# Side-chain variation in a minibinder against adenylate kinase isoenzyme 6 homolog

The binder covers a mostly helical surface of adenylate kinase isoenzyme 6 homolog from Caryophyllales, where aliphatic and aromatic side chains lie among polar and acidic ones, beside a serine–glycine loop. A minibinder of 72 residues, it meets this surface with its second and third helices.

Target sequence: MVRGKPNILITGTPGTGKTTFSSALAEATQLRHVNIGELVKEKNLHDGWDEEFDCHIINEDLVCDELENMMEAGGIIVDYHGCDFFPERWFDRVVVLQTDNSILYDRLSKRGYSGSKLSNNIECEIFQMLLEEAKESYQEDIVVAMKSDSIDDINKNVSDLTDWVASWCNNSAQSDNMRD

Starting binder sequence: SELRILIYEIVEILRELVEETFKDASSPKQKDRKKVAMDLLDKMEDRASTEDEIAIVIYIWMVEIVFKILSN

Modelled complex:
């Protein structure tokens, strides 16, 4: 392993709790949380505005250029509602958060989602489009789906991933010892 | 396939139910709920027409969301 700490992608449809989970996991593991939506705004990594979906059109190449050095150093939790444009080599674990369709509908409605924005995001979750994209973009053995309906789910998921991080670090240290 | 035909019939029944439920819709919120429900039924029908194998659980979830929209 080139890096001493793992990199984790946290993805999921808007409303599945990616940022809450990523922040709690960063606190538990001392990994660094990078929210791509905030990074794009802060560093102007976009090609303008999408009036239909009321969001920035991200520039994927600029995002990858911005992240390259920190991803090589390791210990990063990337939080984003997509997954397929990142280099496969960046991630040691890809987590796809899943939220019950009725709960997700309520959350997005309360956020003010309507029309095509609401129906497209519900479709995305119903058809598990991000899980399918993750399995196409990454080795299946690093892709995991996690239930994210409640705070209790978030706490369980943080505990599970914290254990995974510890195990990964032990395997990395053990692999270094065997190289001698 | 028999399952694909059943899905088309369910979609048509649900379209009729959505039209009846929202026949007197006048507020922007109610019109939006009708639009979202119809969009989901359109997506359900489109996916059924293009899938080689039908994943029944996905259609059960679509129906559940449509009923949630109708009940609120």
């Amino acid at each position: 392993m080139v890096r001493g700490k793992p990199n984790i992608l946290i993805t999921g449809t808007p409303g599945t709790g990616k940022t809450t989970f990523s922040s709690a996991l960063a606190e538990a593991t001392q990994l660094r949380h990078v929210n791509i939506g905030e990074l794009v705004k802060e560093k102007n990594l976009h090609d303008g505005w999408d009036e239909e979906f009321d969001c920035h059109i991200i520039n994927e190449d600029l995002v990858c250029d911005e992240l390259e050095n920190m991803m090589e150093a390791g210990g990063i939790i990337v939080d984003y509602h997509g997954c397929d444009f990142f280099p496969e080599r960046w991630f040691d674990r890809v987590v796809v958060l899943q939220t019950d369709n009725s709960i997700l509908y309520d959350r997005l409605s309360k956020r003010g989602y309507s029309g095509s924005k609401l129906s497209n995001n519900i479709e995305c979750e119903i058809f598990q489009m991000l899980l399918e994209e993750a399995k196409e973009s990454y080795q299946e053995d690093i892709v995991v789906a996690m239930k994210s309906d409640s705070i209790d789910d978030i706490n369980k998921n943080v505990s599970d991933l914290t254990d995974w991080v510890a195990s990964w670090c032990n395997n990395s240290a053990q692999s270094d010892n065997m190289r001698d | 396939s028999e399952l694909r035909i059943l899905i088309y019939e369910i979609v048509e029944i649900l379209r009729e139910l959505v039209e009846e439920t929202f026949k007197d819709a006048s507020s922007p919120k109610q019109k939006d709920r009708k639009k979202v429900a119809m969009d989901l039924l359109d997506k359900m029908e489109d996916r059924a027409s293009t899938e080689d194998e039908i994943a029944i659980v996905i259609y059960i979830w679509m129906v559940e969301i449509v009923f949630k929209i109708l009940s609120n």

All structures here are computer models, and every effect on binding is predicted from them rather than measured. Each step mutates the binder and is compared with the reference, the best design up to that point.

## Lys68→Met

Lys68→Met, in helix 3, is expected to hurt. The lysine lies against target Tyr105, hydrogen-bonds to Ser102 and forms a salt bridge with Asp106. Methionine offers neither charge nor a hydrogen-bond donor, which may explain why the variant cannot be placed reliably.

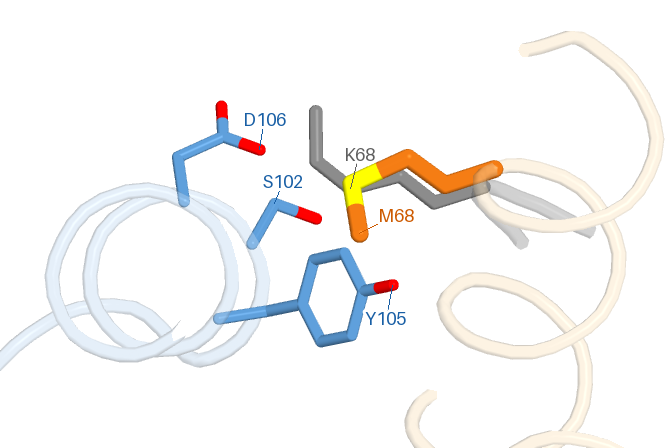
Lys68→Met beside target Ser102, Tyr105 and Asp106, with the old side chain gray, the new one orange and target residues blue. Here and below, any dashes link polar atoms that lie close in one sampled model; a bond that most other predictions lack is treated as absent in the text.

## Arg33→Leu

In helix 2, Arg33→Leu is also expected to hurt. The arginine only grazes target Tyr105, so its contacts do not explain why the binding mode becomes uncertain. The starting design remains the reference.

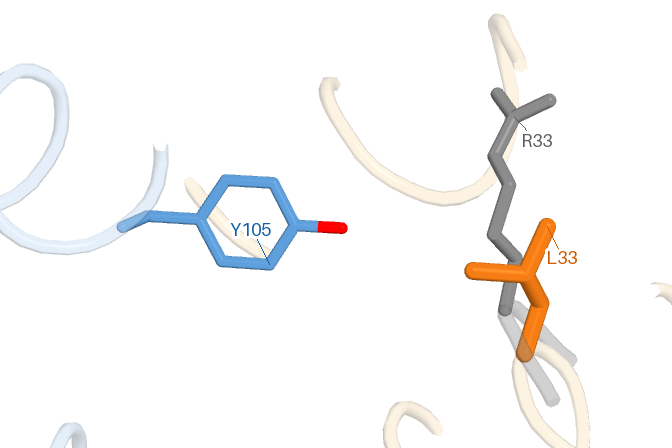
Arg33→Leu near target Tyr105.

## Lys68→Tyr + Asn72→Gln

Together, Lys68→Tyr + Asn72→Gln are expected to help greatly, and both are carried forward. Tyrosine gives up the salt bridge but rests against target Ser102, Tyr105 and Asp106, hydrogen-bonding to the aspartate. At the binder's end, Gln72 brushes that same aspartate, whereas asparagine had no persistent partner. Binder Ile65 also gains contact with target Tyr105. A broad ring with a polar tip plausibly suits this patch, although neither mutation is tested alone.

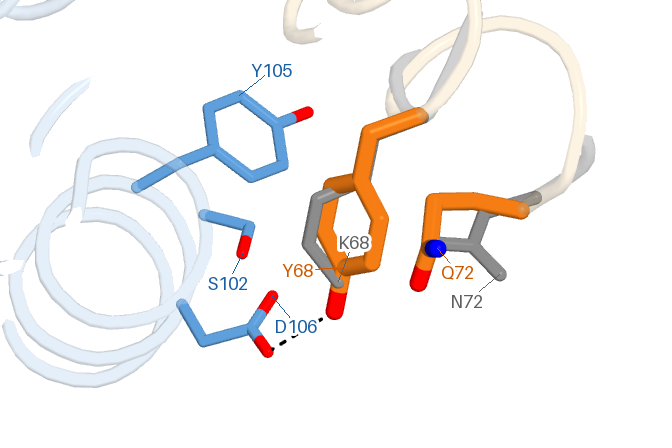
Lys68→Tyr + Asn72→Gln with target Ser102, Tyr105 and Asp106.

## Asp32→Glu

Though conservative, Asp32→Glu in helix 2 is expected to hurt badly. Both acids touch target Ser114 and hydrogen-bond to the backbone of Gly115, but binder Val36 loses its contact with that glycine. The extra methylene may hold the helix slightly away from the loop.

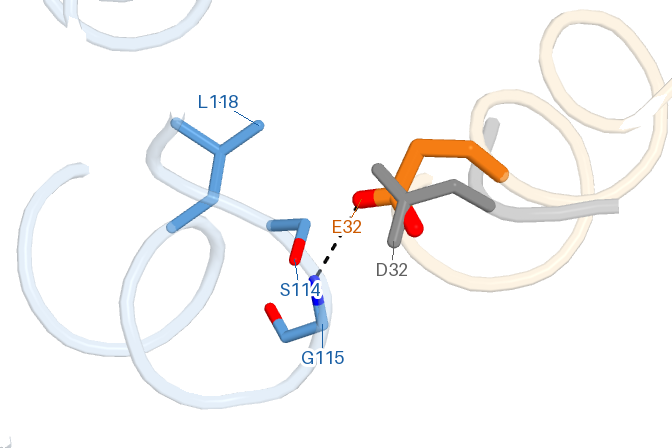
Asp32→Glu with target Ser114, Gly115 and Leu118.

## Tyr68→Phe

Tyr68→Phe is expected to hurt severely. It removes only the hydroxyl that bonds to target Asp106, yet no dependable complex emerges. As with methionine, the likely lesson is that a nonpolar side chain cannot satisfy this site.

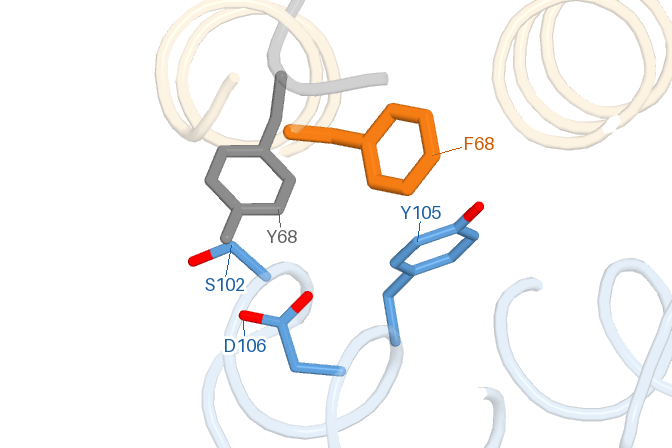
Tyr68→Phe beside target Ser102, Tyr105 and Asp106.

## Lys34→Arg

Despite preserving charge, Lys34→Arg in helix 2 is expected to hurt greatly. Neither side chain engages the target consistently, leaving the result unexplained by the contacts.

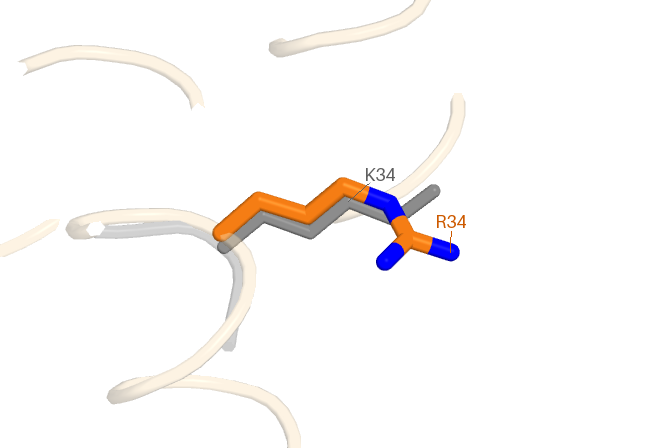
Lys34→Arg, with no target residue near enough to draw.

## Val36→Ser + Leu40→Arg

The helix 2 pair Val36→Ser + Leu40→Arg is expected to hurt substantially. In the reference, the valine sits against target Gly115, Leu118 and Ser119, and the leucine against Ser119 and Ile122. The variant has no convincing placement. Shrinking one hydrophobic side chain and charging the other probably disrupts this packing, though their shares cannot be separated.

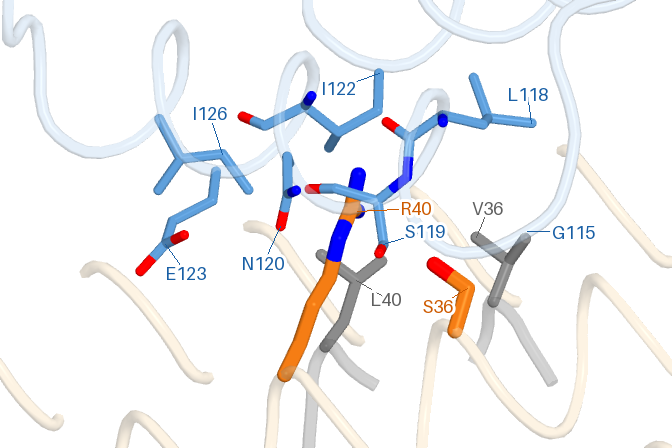
Val36→Ser + Leu40→Arg overlaid on the reference pose, near target Gly115, Leu118, Ser119 and Ile122.

## Arg47→Met

Further along helix 2, Arg47→Met is expected to hurt a great deal. Arginine lies against target Phe127, while the methionine variant's position is uncertain. The flat, charged guanidinium group may suit the aromatic ring and nearby target Glu123 better than a neutral thioether does.

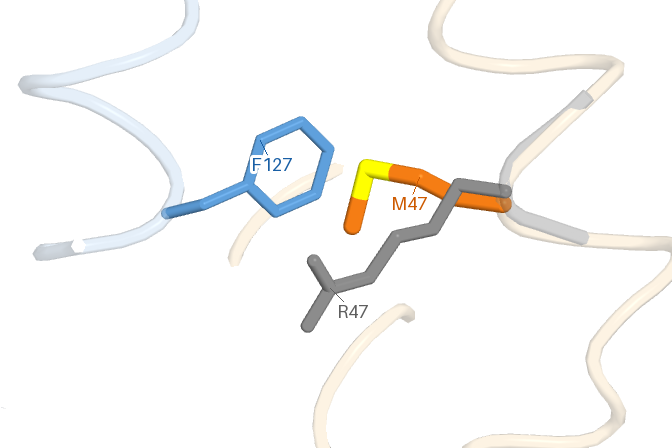
Arg47→Met overlaid on the reference pose, beside target Phe127.

## Val36→Leu + Asp39→Asn

Combining Val36→Leu + Asp39→Asn is expected to hurt badly. Both original residues touch target Ser119, the aspartate also hydrogen-bonding to it, but the variant's contacts cannot be assigned with confidence. Leucine may be too bulky so near the target loop, although this step alone cannot apportion the loss.

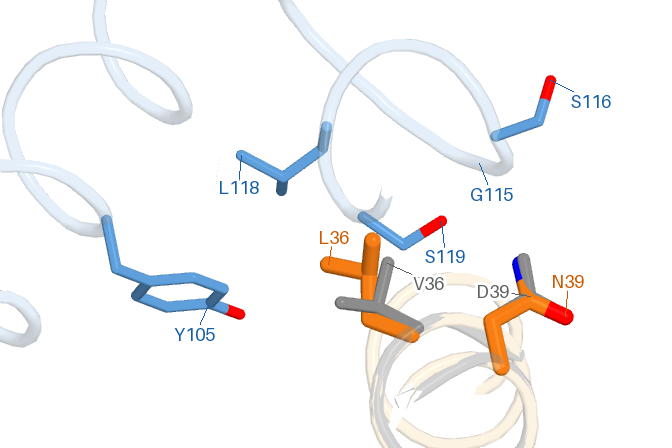
Val36→Leu + Asp39→Asn overlaid on the reference pose, near target Gly115, Leu118 and Ser119.

## Trp61→Gln

Trp61→Gln, in helix 3, is expected to help and becomes part of the reference. Glutamine keeps the tryptophan's contact with target Ile126 and adds a hydrogen bond to target Asn101. A slimmer, more flexible side chain may fit here more easily than the indole ring.

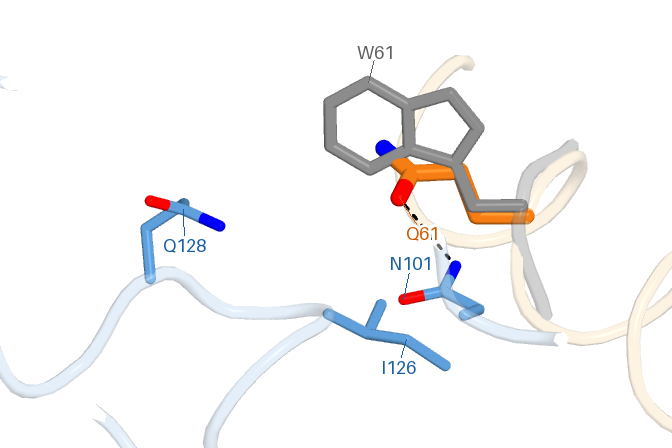
Trp61→Gln with target Asn101, Ile126 and Gln128.

## Val36→Trp + Ile58→Trp

Val36→Trp + Ile58→Trp is expected to hurt severely. The valine adjoins target Gly115, and the isoleucine, in helix 3, rests on target Ile126 and Phe127. With both enlarged, the model finds no trustworthy arrangement, perhaps because of crowding at either site.

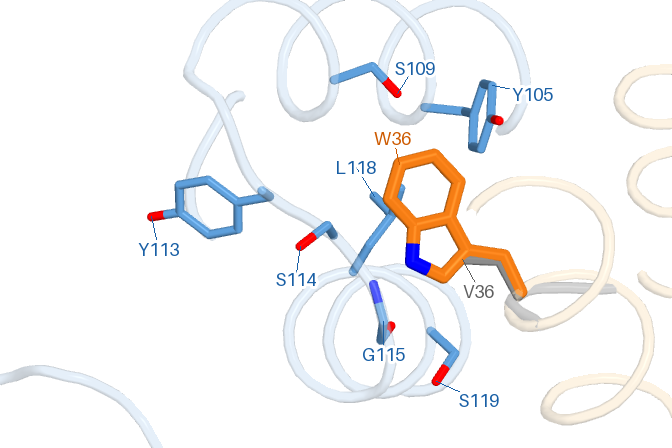
Val36→Trp overlaid on the reference pose, near target Tyr105, Gly115, Leu118 and Ser119.

## Leu40→Lys + Met62→Ile

The pairing Leu40→Lys + Met62→Ile is likewise expected to hurt greatly. The leucine covers target Ser119 and Ile122, and the helix 3 methionine covers target Ile126 and Phe127. How the variant docks is unclear. Burial of a charge, the shorter reach of isoleucine, or both could be responsible.

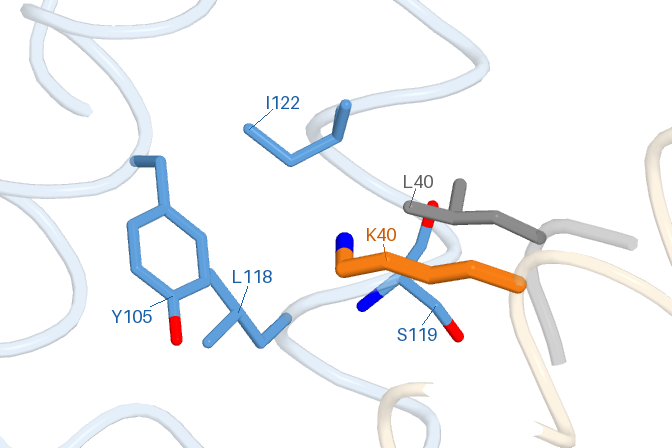
Leu40→Lys overlaid on the reference pose, near target Tyr105, Leu118, Ser119 and Ile122.

## Ile58→Arg

Ile58→Arg is expected to help, giving a new reference. Arginine retains the contacts with target Ile126 and Phe127 and extends to Gln128, although binder Gln61 loses its hydrogen bond to target Asn101. Its long aliphatic stem probably replaces the isoleucine's packing while its charged tip reaches more polar surroundings.

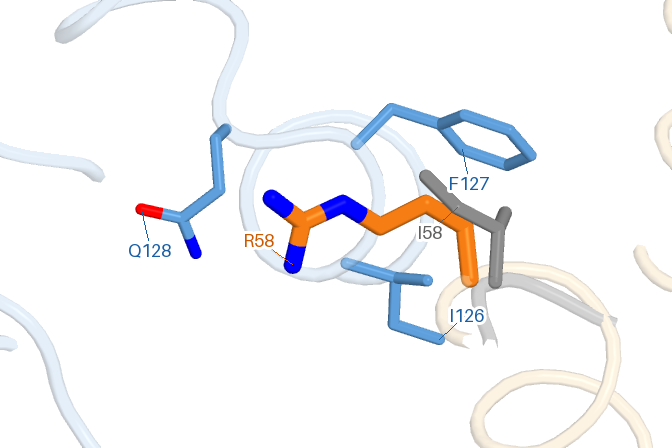
Ile58→Arg with target Ile126, Phe127 and Gln128.

## Asp39→Asn

On its own, Asp39→Asn is expected to make little difference and is not retained. Acid and amide both touch target Ser119 and hydrogen-bond to it, so the charge appears dispensable. This points to Val36→Leu as the likelier cause of the earlier paired loss, though the reference has since changed.

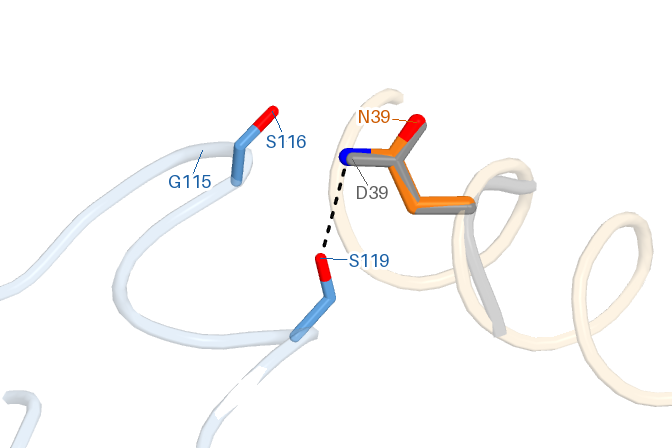
Asp39→Asn with target Gly115, Ser116 and Ser119.

## Leu3→Ala

Leu3→Ala is expected neither to help nor to hurt, and the leucine stays. This helix 1 position has no lasting contact with the target in either form.

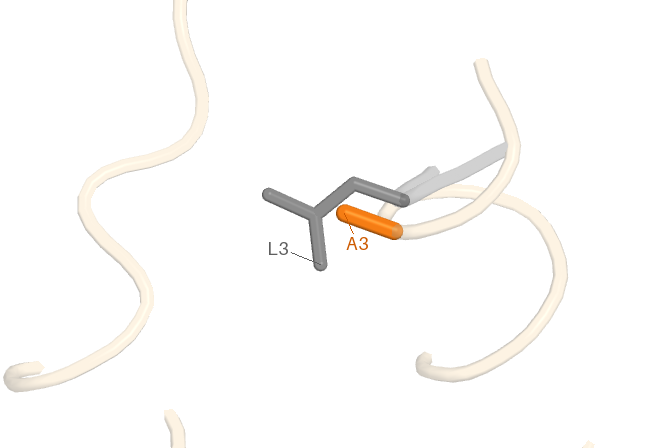
Leu3→Ala, with no target residue close enough to show.

## Asp32→Pro + Tyr68→Trp

Jointly, Asp32→Pro + Tyr68→Trp are expected to hurt. Tryptophan reproduces the tyrosine's contacts with target Ser102, Tyr105 and Asp106, including the hydrogen bond. Proline, however, loses the aspartate's hold on target Ser114 and Gly115 and may also strain helix 2. The contacts implicate proline, but neither mutation is isolated.

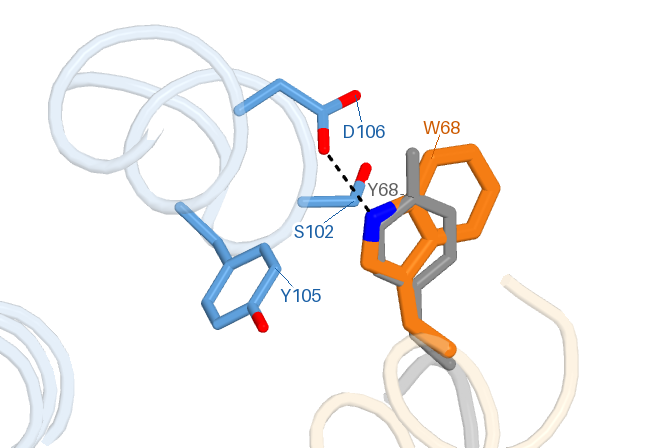
Tyr68→Trp beside target Ser102, Tyr105 and Asp106.

## Gln61→Met

With Gln61→Met, predicted binding is essentially unchanged, and the reference stands. Both side chains lie against target Ile126, and the glutamine's hydrogen bond is already absent. In this background, a flexible shape seems to matter more than polarity.

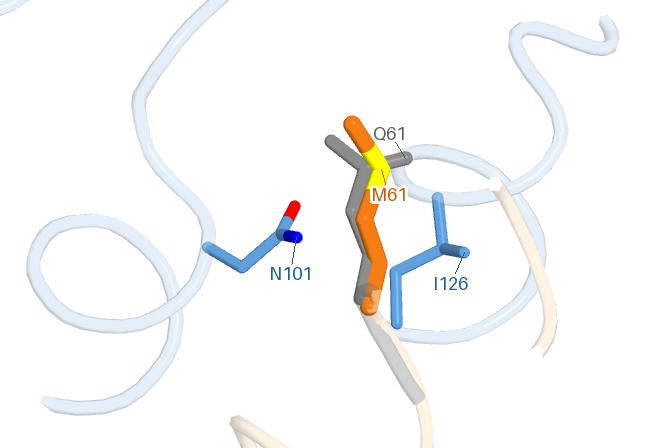
Gln61→Met with target Asn101 and Ile126.

## Ile58→Arg + Trp61→Gln + Lys68→Tyr + Asn72→Gln

The best design of the series carries these four mutations and is predicted to bind far better than the start. In its confidently modelled interface, binder Arg47 also forms a salt bridge with target Glu123, and binder Tyr59 touches target Phe127.

Final binder sequence: SELRILIYEIVEILRELVEETFKDASSPKQKDRKKVAMDLLDKMEDRASTEDEIAIVRYIQMVEIVFYILSQ

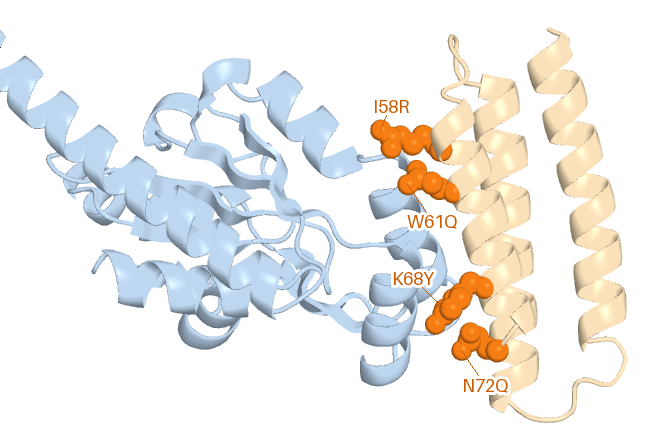
The final complex, with the target pale blue, the binder pale orange and side chains differing from the start as orange spheres.

## What the target asks of a binder

On binder helix 3, the predictions favor an aromatic hydrogen-bond donor at position 68, with tyrosine best supported, facing target Tyr105 and Asp106. Around target Ile126 and Phe127, they favor arginine at 58 and flexible glutamine or methionine at 61, with binder Met62 retained. Binder Ile65 and Ile69 supply further packing but are never varied.

On helix 2, they favor the short Asp32 against the target loop, compact Val36 and hydrophobic Leu40 over target Leu118 and Ile122, and aspartate or asparagine at 39 for target Ser119. Binder Arg47 and the unvaried Lys43 complement target Glu123.

The predictions disfavor purely nonpolar side chains at binder position 68, a longer acid at 32 and methionine at 47. On evidence from paired mutations only, they also argue against resizing Val36, placing positive charge at 40 or introducing proline at 32. Binder Arg33 and Lys34 are best kept too, since replacing either is expected to hurt despite little or no contact with the target.